# Mutations of an antibody Fv against a Timema SAM domain-containing protein

The target was a SAM domain-containing protein from Timema.

Target sequence: MQLAPRPHLNIPQWLNILELEQYGAVFQHLQGVEDLLSFSEADIKDLGVKNSAHRARIVSSLVALRTKYDKSKIILSCYVVHLGDSQIPASVA

Starting Fv, with the heavy and light chains each numbered sequentially: VH: QVQLQESGAELVRPGASVKLSCKASGYTSTALNSNWVKQRPGQGLEWIGNIIALLDSINYNQKFKDKATLTVDKSSNTAYIQLSSPTSEDSAVYYCTRHYDDVDYWGQGTTLTVSA VL: DIQLTQSPALMSASPGEKVTMTCSASSSVDDIYWYQQKPRSSPKPWIYLTSDLESGVPARFSGSGSGTSYSLTISSMEAEDAATYYCQQEDYPPFTFGGGTKLELK

In silico complex, binder last:
């Protein structure tokens, strides 16, 4: 069971923000940028993002998003502990 | 050392579906980013499409959408192209490529001849 | 689709001559890739990201350009440079190739 909603950032919107819409077809079957958060720079290279400036924009964005996602998970874990009911958070009922 | 080995030359009758293979060795990658390129005798290069197996991403040049089907067998590190209903226009050398660590590797090419 | 037009289609050069060939794109791309192909051989990656030489490519080769206009230059022709050169863009699918420039030894 999920403890908190996963952040969803729409792939087309994410690429638009980065000005990298040319890579839309590469990521077209992903549900959101969350599916890329574990990808390293080496992984991005092997997907065919050959331009180093494009790769830097992607990786920098993923690092920032990963930090926000990990911070969200930590906060939810603390919320569960403080409820005194370690099995079911109040927000999931 | 990365190596691509394409299947051997093929002679087929018109309409007889054919499947060409491209086995990669000498590296490990989950992306399996593969391209296919066609070159008719004495002519230039045409990009057919690519597949990035990790992401289930398949892109076709529209010219080949109804002709070619690209697949990858991850366990054998082998890419395939299947050509439906071949005609003499499909007689060509077919190259596979793999992209890995900023290098594009090319196979030796497979000659397909579609008989009249 | 982005069309790449290579010029000239055919050219000759004597040993020691400077060679320049062009690749024009129908709309702007970020980079052009160049391939060298000799008869009965697969294309060889030659120049990537517009100006970076592939491993083993002689220093007499250079690539340049931006937007819609790109070129490959050989500062001093050698006999082994006789080949067909193709440009390709990989920024916008389909990843089209130019029609090629055949360079012959004069």
């Amino acid at each position: 069971m999920q403890l908190a909603p996963r952040p969803h950032l729409n792939i087309p919107q994410w690429l638009n923000i980065l000005e990298l819409e040319q890579y839309g077809a590469v990521f077209q079957h992903l549900q959101g940028v969350e599916d890329l958060l574990s990808f390293s720079e080496a992984d991005i290279k092997d997907l065919g993002v050959k331009n180093s400036a494009h790769r830097a924009r992607i990786v920098s964005s993923l690092v920032a998003l990963r930090t926000k996602y990990d911070k969200s998970k930590i906060i939810l874990s603390c919320y569960v502990v403080h409820l005194g009911d370690s099995q079911i958070p109040a927000s999931v009922a | 050392q990365v190596q691509l080995q394409e299947s051997g030359a093929e002679l087929v009758r018109p309409g007889a579906s054919v499947k060409l293979s491209c086995k990669a060795s000498g590296y490990t990658s989950t992306a399996l980013n593969s391209n296919w390129v066609k070159q008719r005798p004495g002519q230039g290069l045409e990009w057919i499409g690519n597949i990035i197996a990790l992401l289930d991403s398949i892109n076709y040049n529209q010219k080949f959408k109804d002709k070619a089907t690209l697949t990858v067998d991850k366990s054998s590190n082998t890419a395939y192209i299947q050509l439906s209903s071949p005609t003499s226009e499909d007689s060509a050398v077919y190259y596979c490529t793999r992209h890995y660590d900023d290098v594009d590797y090319w196979g030796q090419g497979t000659t397909l001849t579609v008989s009249a | 689709d982005i069309q790449l037009t290579q010029s000239p289609a055919l050219m000759s050069a004597s040993p020691g001559e400077k060679v320049t060939m062009t690749c024009s794109a129908s709309s702007s791309v970020d980079d052009i890739y160049w391939y060298q192909q000799k008869p009965r051989s697969s294309p060889k990656p030659w120049i990537y990201l517009t100006s970076d030489l592939e491993s083993g490519v002689p220093a007499r080769f250079s690539g340049s350009g931006s937007g819609t206009s790109y070129s490959l230059t050989i500062s001093s022709m050698e006999a082994e440079d006789a080949a067909t050169y193709y440009c390709q863009q990989e920024d916008y699918p389909p990843f089209t190739f130019g029609g090629g420039t055949k360079l012959e030894l004069k």

All structures and binding effects described here were computed rather than measured, and would need to be confirmed by experiment.

## 1. Heavy N33K and heavy L55M

The variant carrying heavy N33K and L55M was predicted to lose much of its affinity for the target. In the starting design, N33 in CDR-H1 hydrogen-bonded to the backbone of target D46 and L47, while L55 in CDR-H2 lay against a hydrophobic patch formed by target V26, F27, F39 and L47. The variant could not be placed reliably on the target. Lysine may have been too long to replace the amide, or flexible methionine may have suited the patch less well than leucine, but their effects could not be separated. The starting sequence remained the working design.

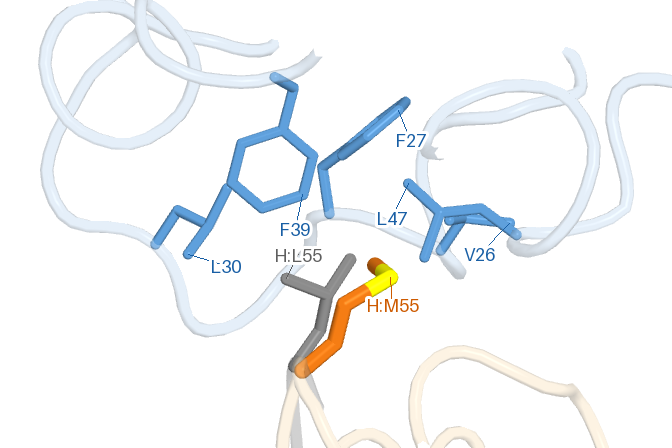
Heavy L55M, laid onto the earlier design's pose near target V26, F27, L30, F39 and L47, with the old side chain in gray, the new one in orange and target residues in blue. Dashes in these pictures mark polar contacts in a single prediction; only those that persist from model to model count as bonds in the text.

## 2. Heavy N59Y and heavy D102F

After heavy N59Y and D102F, the binder showed a large predicted loss in affinity relative to the working design. N59 in CDR-H2 had only grazed target A25 and Q28, whereas D102 in CDR-H3 had formed salt bridges with target K45 and R55. No dependable binding arrangement emerged. Removing an acid from beside these basic residues was a plausible cause, although the bulky tyrosine may also have contributed. Neither mutation was kept.

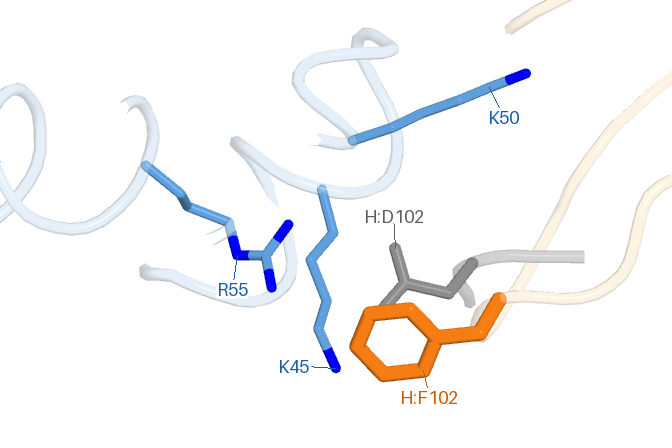
Heavy D102F, laid onto the earlier design's pose, with target K45, K50 and R55.

## 3. Light Y33R

Light Y33R greatly weakened predicted binding. The CDR-L1 tyrosine had rested against target K50, and with arginine in its place the position of the Fv became uncertain. An aromatic ring can support the hydrocarbon stem of a lysine, whereas arginine brings a like charge and may have repelled it. The tyrosine was retained.

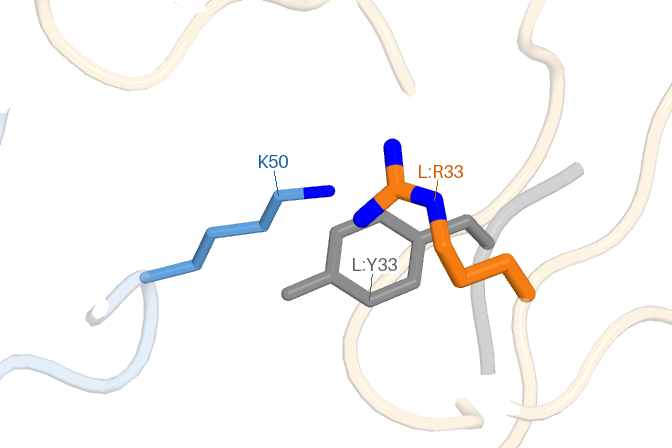
Light Y33R beside target K50.

## 4. Light P93V

Between the working design and the light P93V variant, the better predicted binder was the variant. This CDR-L3 position made only glancing contact, with target Q22 as proline and with target A25 as valine. Elsewhere, heavy N59 gained a hydrogen bond to target Q28. However, heavy D56 lost its backbone hydrogen bond to target H29, heavy S57 eased away from target V26, and heavy D102 lost its salt bridge to target K45. These contacts did not clearly explain the gain, though removing proline may have let the loop settle differently. The variant became the working design.

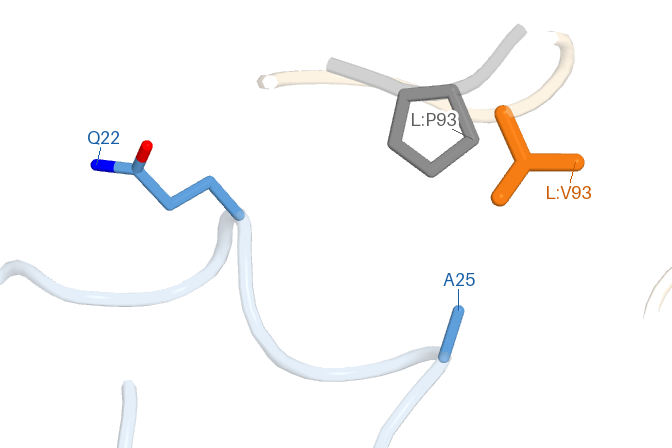
Light P93V with target Q22 and A25.

## 5. Heavy D56G

When heavy D56G was introduced, predicted binding held about steady. The CDR-H2 aspartate had only brushed target H29, and glycine made a backbone hydrogen bond to it. Heavy D102 regained its salt bridge to target K45 and light D31 hydrogen-bonded to target N51, while heavy S57 lost a hydrogen bond to the backbone of target A25. The acidic side chain appeared dispensable, but the mutation offered no clear advantage and was not kept.

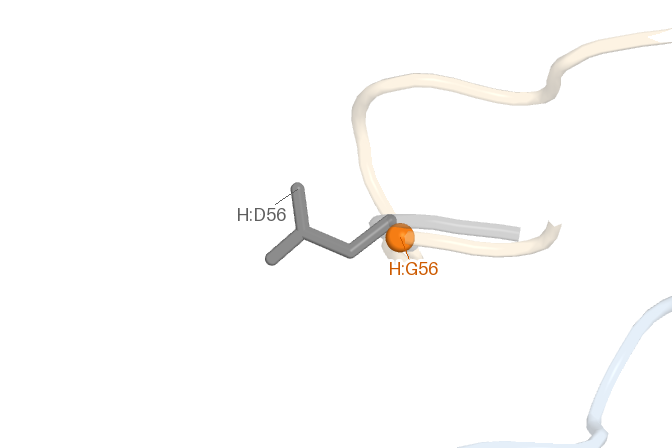
Heavy D56G, with no target residue close enough to be drawn.

## 6. Heavy A31S

The heavy A31S variant was predicted to lose affinity for the target. The CDR-H1 alanine had sat snugly against target D46, in a helix, whereas serine made only faint contact. Its hydroxyl gained no hydrogen bond to the target, so a small nonpolar group probably suited this spot better. New contact between heavy N59 and target A25 did not compensate, and alanine was retained.

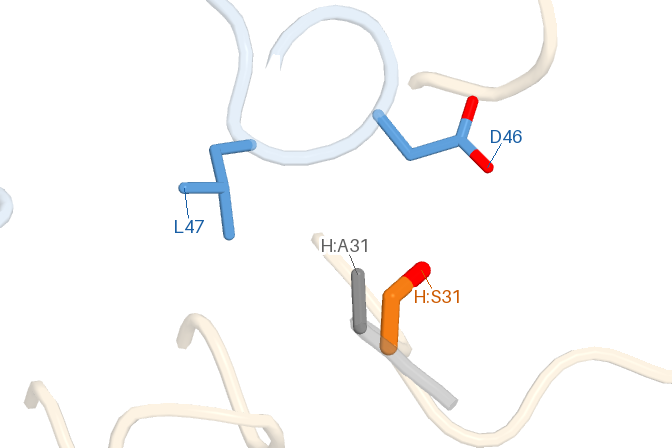
Heavy A31S with target D46 and L47.

## 7. Heavy D104E

After heavy D104E, the binder showed a steep drop in predicted affinity. D104 in CDR-H3 had formed a salt bridge with target K50, and the glutamate variant yielded no trustworthy complex. Because the charge was unchanged, the result suggested that the extra methylene misplaced the carboxylate or disturbed the loop. The working design kept its aspartate.

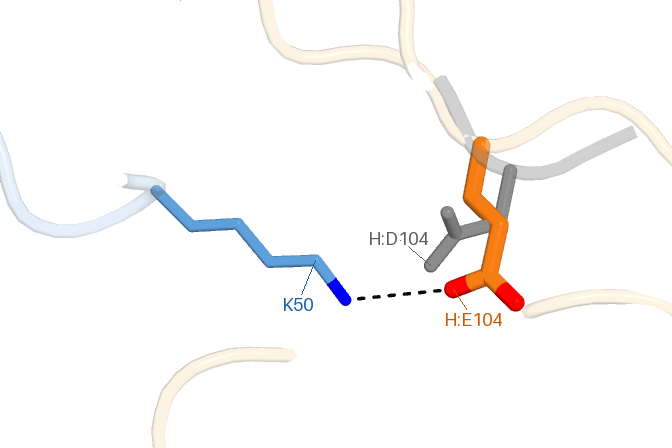
Heavy D104E beside target K50.

## 8. Heavy S29F and light L49D

Heavy S29F together with light L49D sharply weakened predicted binding. S29 in CDR-H1 had been in marginal contact with target D46, and L49 in CDR-L2 had lain against the target loop carrying K50 and N51. The variant's placement could not be established. Phenylalanine may have crowded the heavy loop, or aspartate may have fitted poorly where leucine had supplied a nonpolar surface, despite the nearby lysine. Neither was tested alone, and both were discarded.

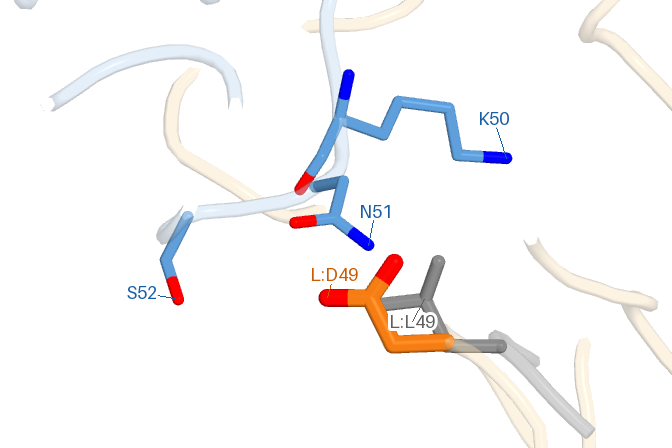
Light L49D with target K50, N51 and S52.

## 9. Heavy H99F and light Y92W

Of the working design and the variant with heavy H99F and light Y92W, the variant was predicted to bind better. In CDR-H3, histidine had hydrogen-bonded to the backbone of target K45 and contacted D46 and K50. Phenylalanine gave up that bond and lay against both lysines. In CDR-L3, tyrosine had covered target Q22, and the larger tryptophan also reached E21.

Heavy L54 and light D30 gained contact with target L47 and H54, respectively, and the salt bridge from heavy D102 to target K45 returned. Hydrogen bonds involving heavy N33, S57 and I58 were lost. Aromatic contact with long polar side chains may have outweighed these losses, though neither mutation could be credited alone. Both entered the working design.

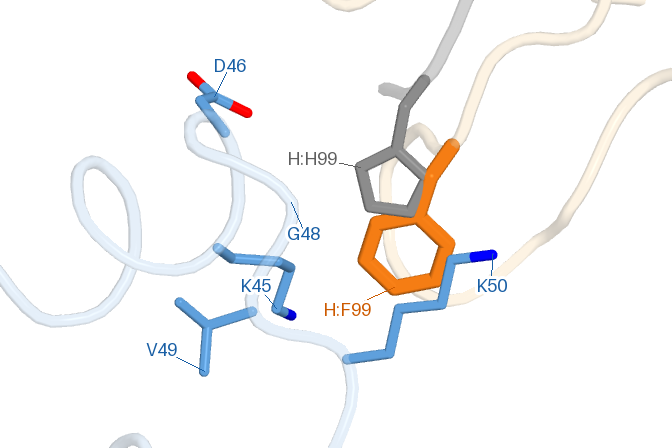
Heavy H99F with target K45, D46, G48, V49 and K50.

## 10. Heavy S57L and light L49F

With heavy S57L and light L49F introduced, predicted binding became far looser. S57 in CDR-H2 had skimmed target A25, V26, Q28 and H29, and leucine pressed against the last three. At light position 49, phenylalanine contacted target K50 as well as the N51 already reached by leucine. Meanwhile, heavy L55 lost contact with target V26. The added bulk may have shifted CDR-H2 on the hydrophobic patch, but the responsible mutation was not identified. Both were dropped.

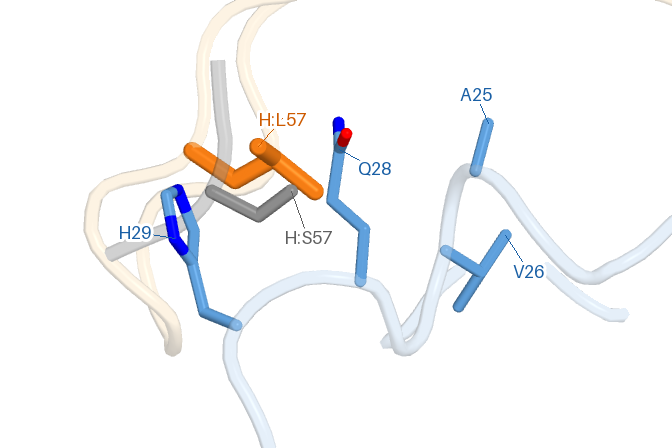
Heavy S57L with target A25, V26, Q28 and H29.

## 11. Light Y48F

The light Y48F variant was predicted to gain affinity. This framework tyrosine had made no consistent contact with the target, whereas phenylalanine settled against target K50. Removing the hydroxyl may have allowed the ring to approach the lysine more closely. Heavy S29 also gained a hydrogen bond to target D46. The mutation was carried into the working design.

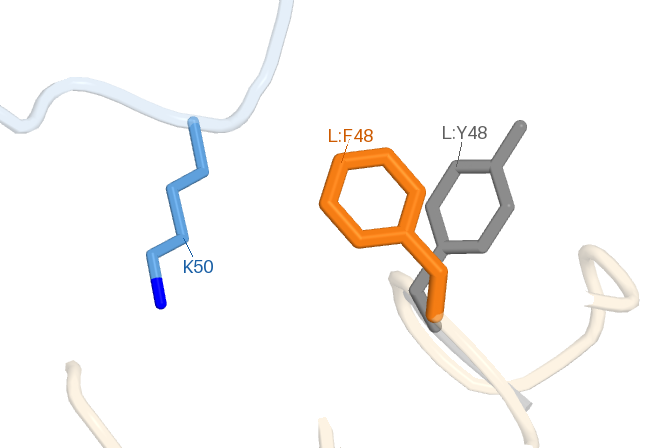
Light Y48F beside target K50.

## 12. Heavy L54Q and heavy N59K

After heavy L54Q and N59K, both in CDR-H2, the binder showed a large loss in predicted affinity. L54 had contacted target F39, whereas glutamine lay against L47 instead. N59 had hydrogen-bonded to target Q28 and the backbone of A25, while lysine merely leaned on A25. Heavy D102 also lost its salt bridge to target R55. Either a polar group at the hydrophobic patch or the missing hydrogen bonds could have been responsible, and the pair was not kept.

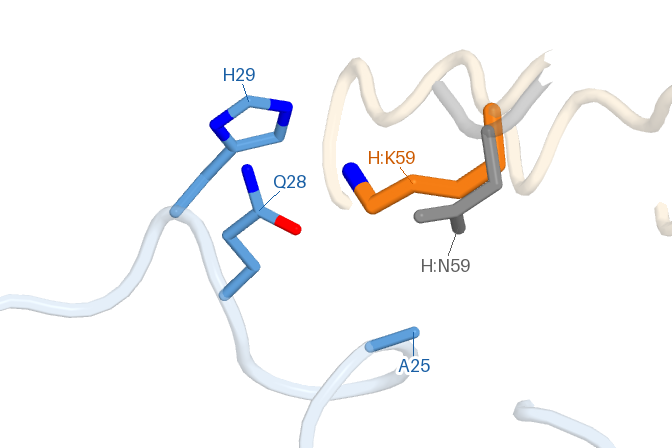
Heavy N59K with target A25, Q28 and H29.

## 13. Light F48W

Light F48W had little effect on predicted binding. Tryptophan lay against target K50 as phenylalanine had, and reached no new partner. This framework position apparently had room for a larger ring but gained nothing from it, so phenylalanine stayed.

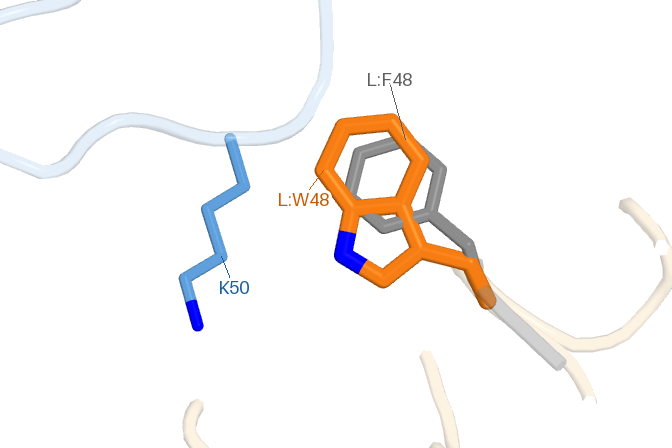
Light F48W beside target K50.

## 14. Heavy D102F

Between the working design and the heavy D102F variant, the predictions favored the working design by a wide margin. The phenylalanine contacted target K45 and R55 but could not reproduce the aspartate's salt bridges. Heavy S29 lost its hydrogen bond to target D46, and new contacts from heavy N59 to target A25 and heavy F99 to target G48 did not make up the difference. The mutation, previously paired with N59Y, was thus unfavorable on its own and was discarded.

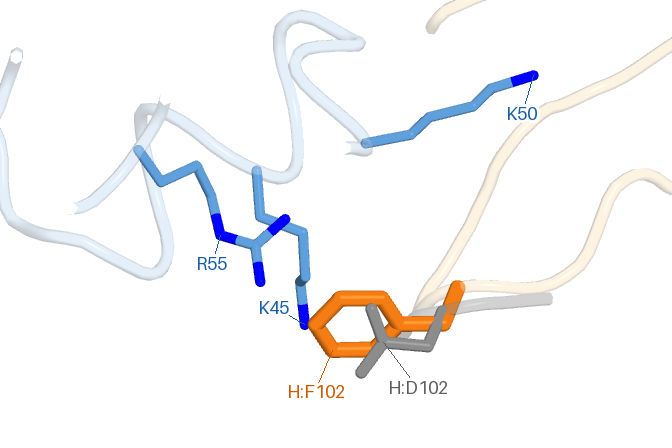
Heavy D102F with target K45, K50 and R55.

## 15. Heavy D102A

When heavy D102A was introduced, predicted binding was much looser. Alanine scarcely reached target K45, and the salt bridges to K45 and R55 disappeared. Again, heavy F99 gained contact with target G48 and heavy S29 lost its bond to target D46. Since both a small and a large uncharged side chain fared poorly, the missing carboxylate was the likeliest cause. Aspartate was retained.

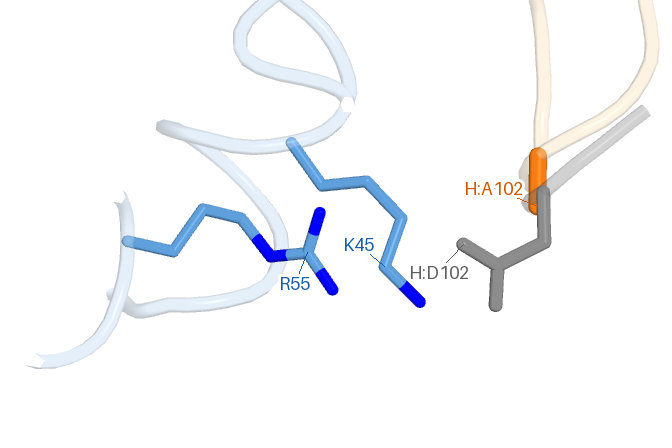
Heavy D102A with target K45 and R55.

## Final design and preferences of the target

The best design was variant 11, which combined heavy H99F with light Y48F, Y92W and P93V. It was predicted to bind far better than the starting Fv, although its modelled interface was only moderately certain.

Final sequence: VH: QVQLQESGAELVRPGASVKLSCKASGYTSTALNSNWVKQRPGQGLEWIGNIIALLDSINYNQKFKDKATLTVDKSSNTAYIQLSSPTSEDSAVYYCTRFYDDVDYWGQGTTLTVSA VL: DIQLTQSPALMSASPGEKVTMTCSASSSVDDIYWYQQKPRSSPKPWIFLTSDLESGVPARFSGSGSGTSYSLTISSMEAEDAATYYCQQEDWVPFTFGGGTKLELK

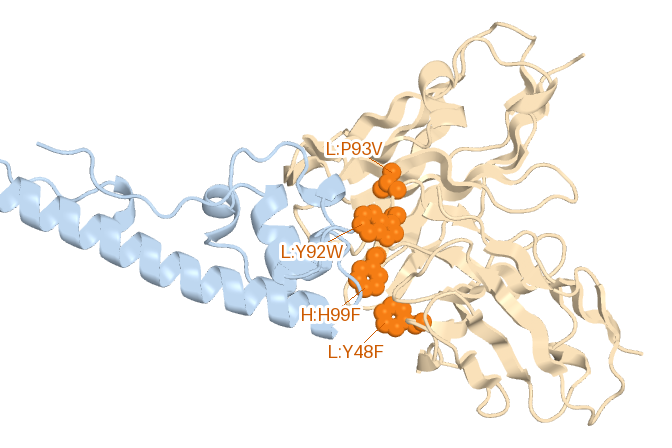
The whole final complex, with the target in pale blue, the binder in pale orange and side chains that differ from the start as orange spheres.

The predictions favored a binder that met the target's basic residues with well-placed acids: heavy D102 for target K45 and R55, and heavy D104, alongside light E90, for target K50. Nonpolar and aromatic groups from heavy F99 and light Y33, F48 and L49 also surrounded K50, with phenylalanine or tryptophan preferred over tyrosine at light 48. Heavy I52, L54 and L55 covered the target's hydrophobic patch of V26, F27, F39 and L47, flanked by hydrogen bonds from the short polar side chains of heavy N33, S57 and N59. Alanine at heavy 31 suited target D46, while light W92 and V93 lay against target E21, Q22 and A25.

The changes most clearly disfavored were removing the charge at heavy 102, lengthening the acid at heavy 104, placing arginine at light 33 and, less severely, adding a hydroxyl at heavy 31. Replacements at heavy 29, 33, 54, 55, 57 and 59 and at light 49 were disfavored only in pairs, so the predictions supported keeping those residues without establishing that each was essential.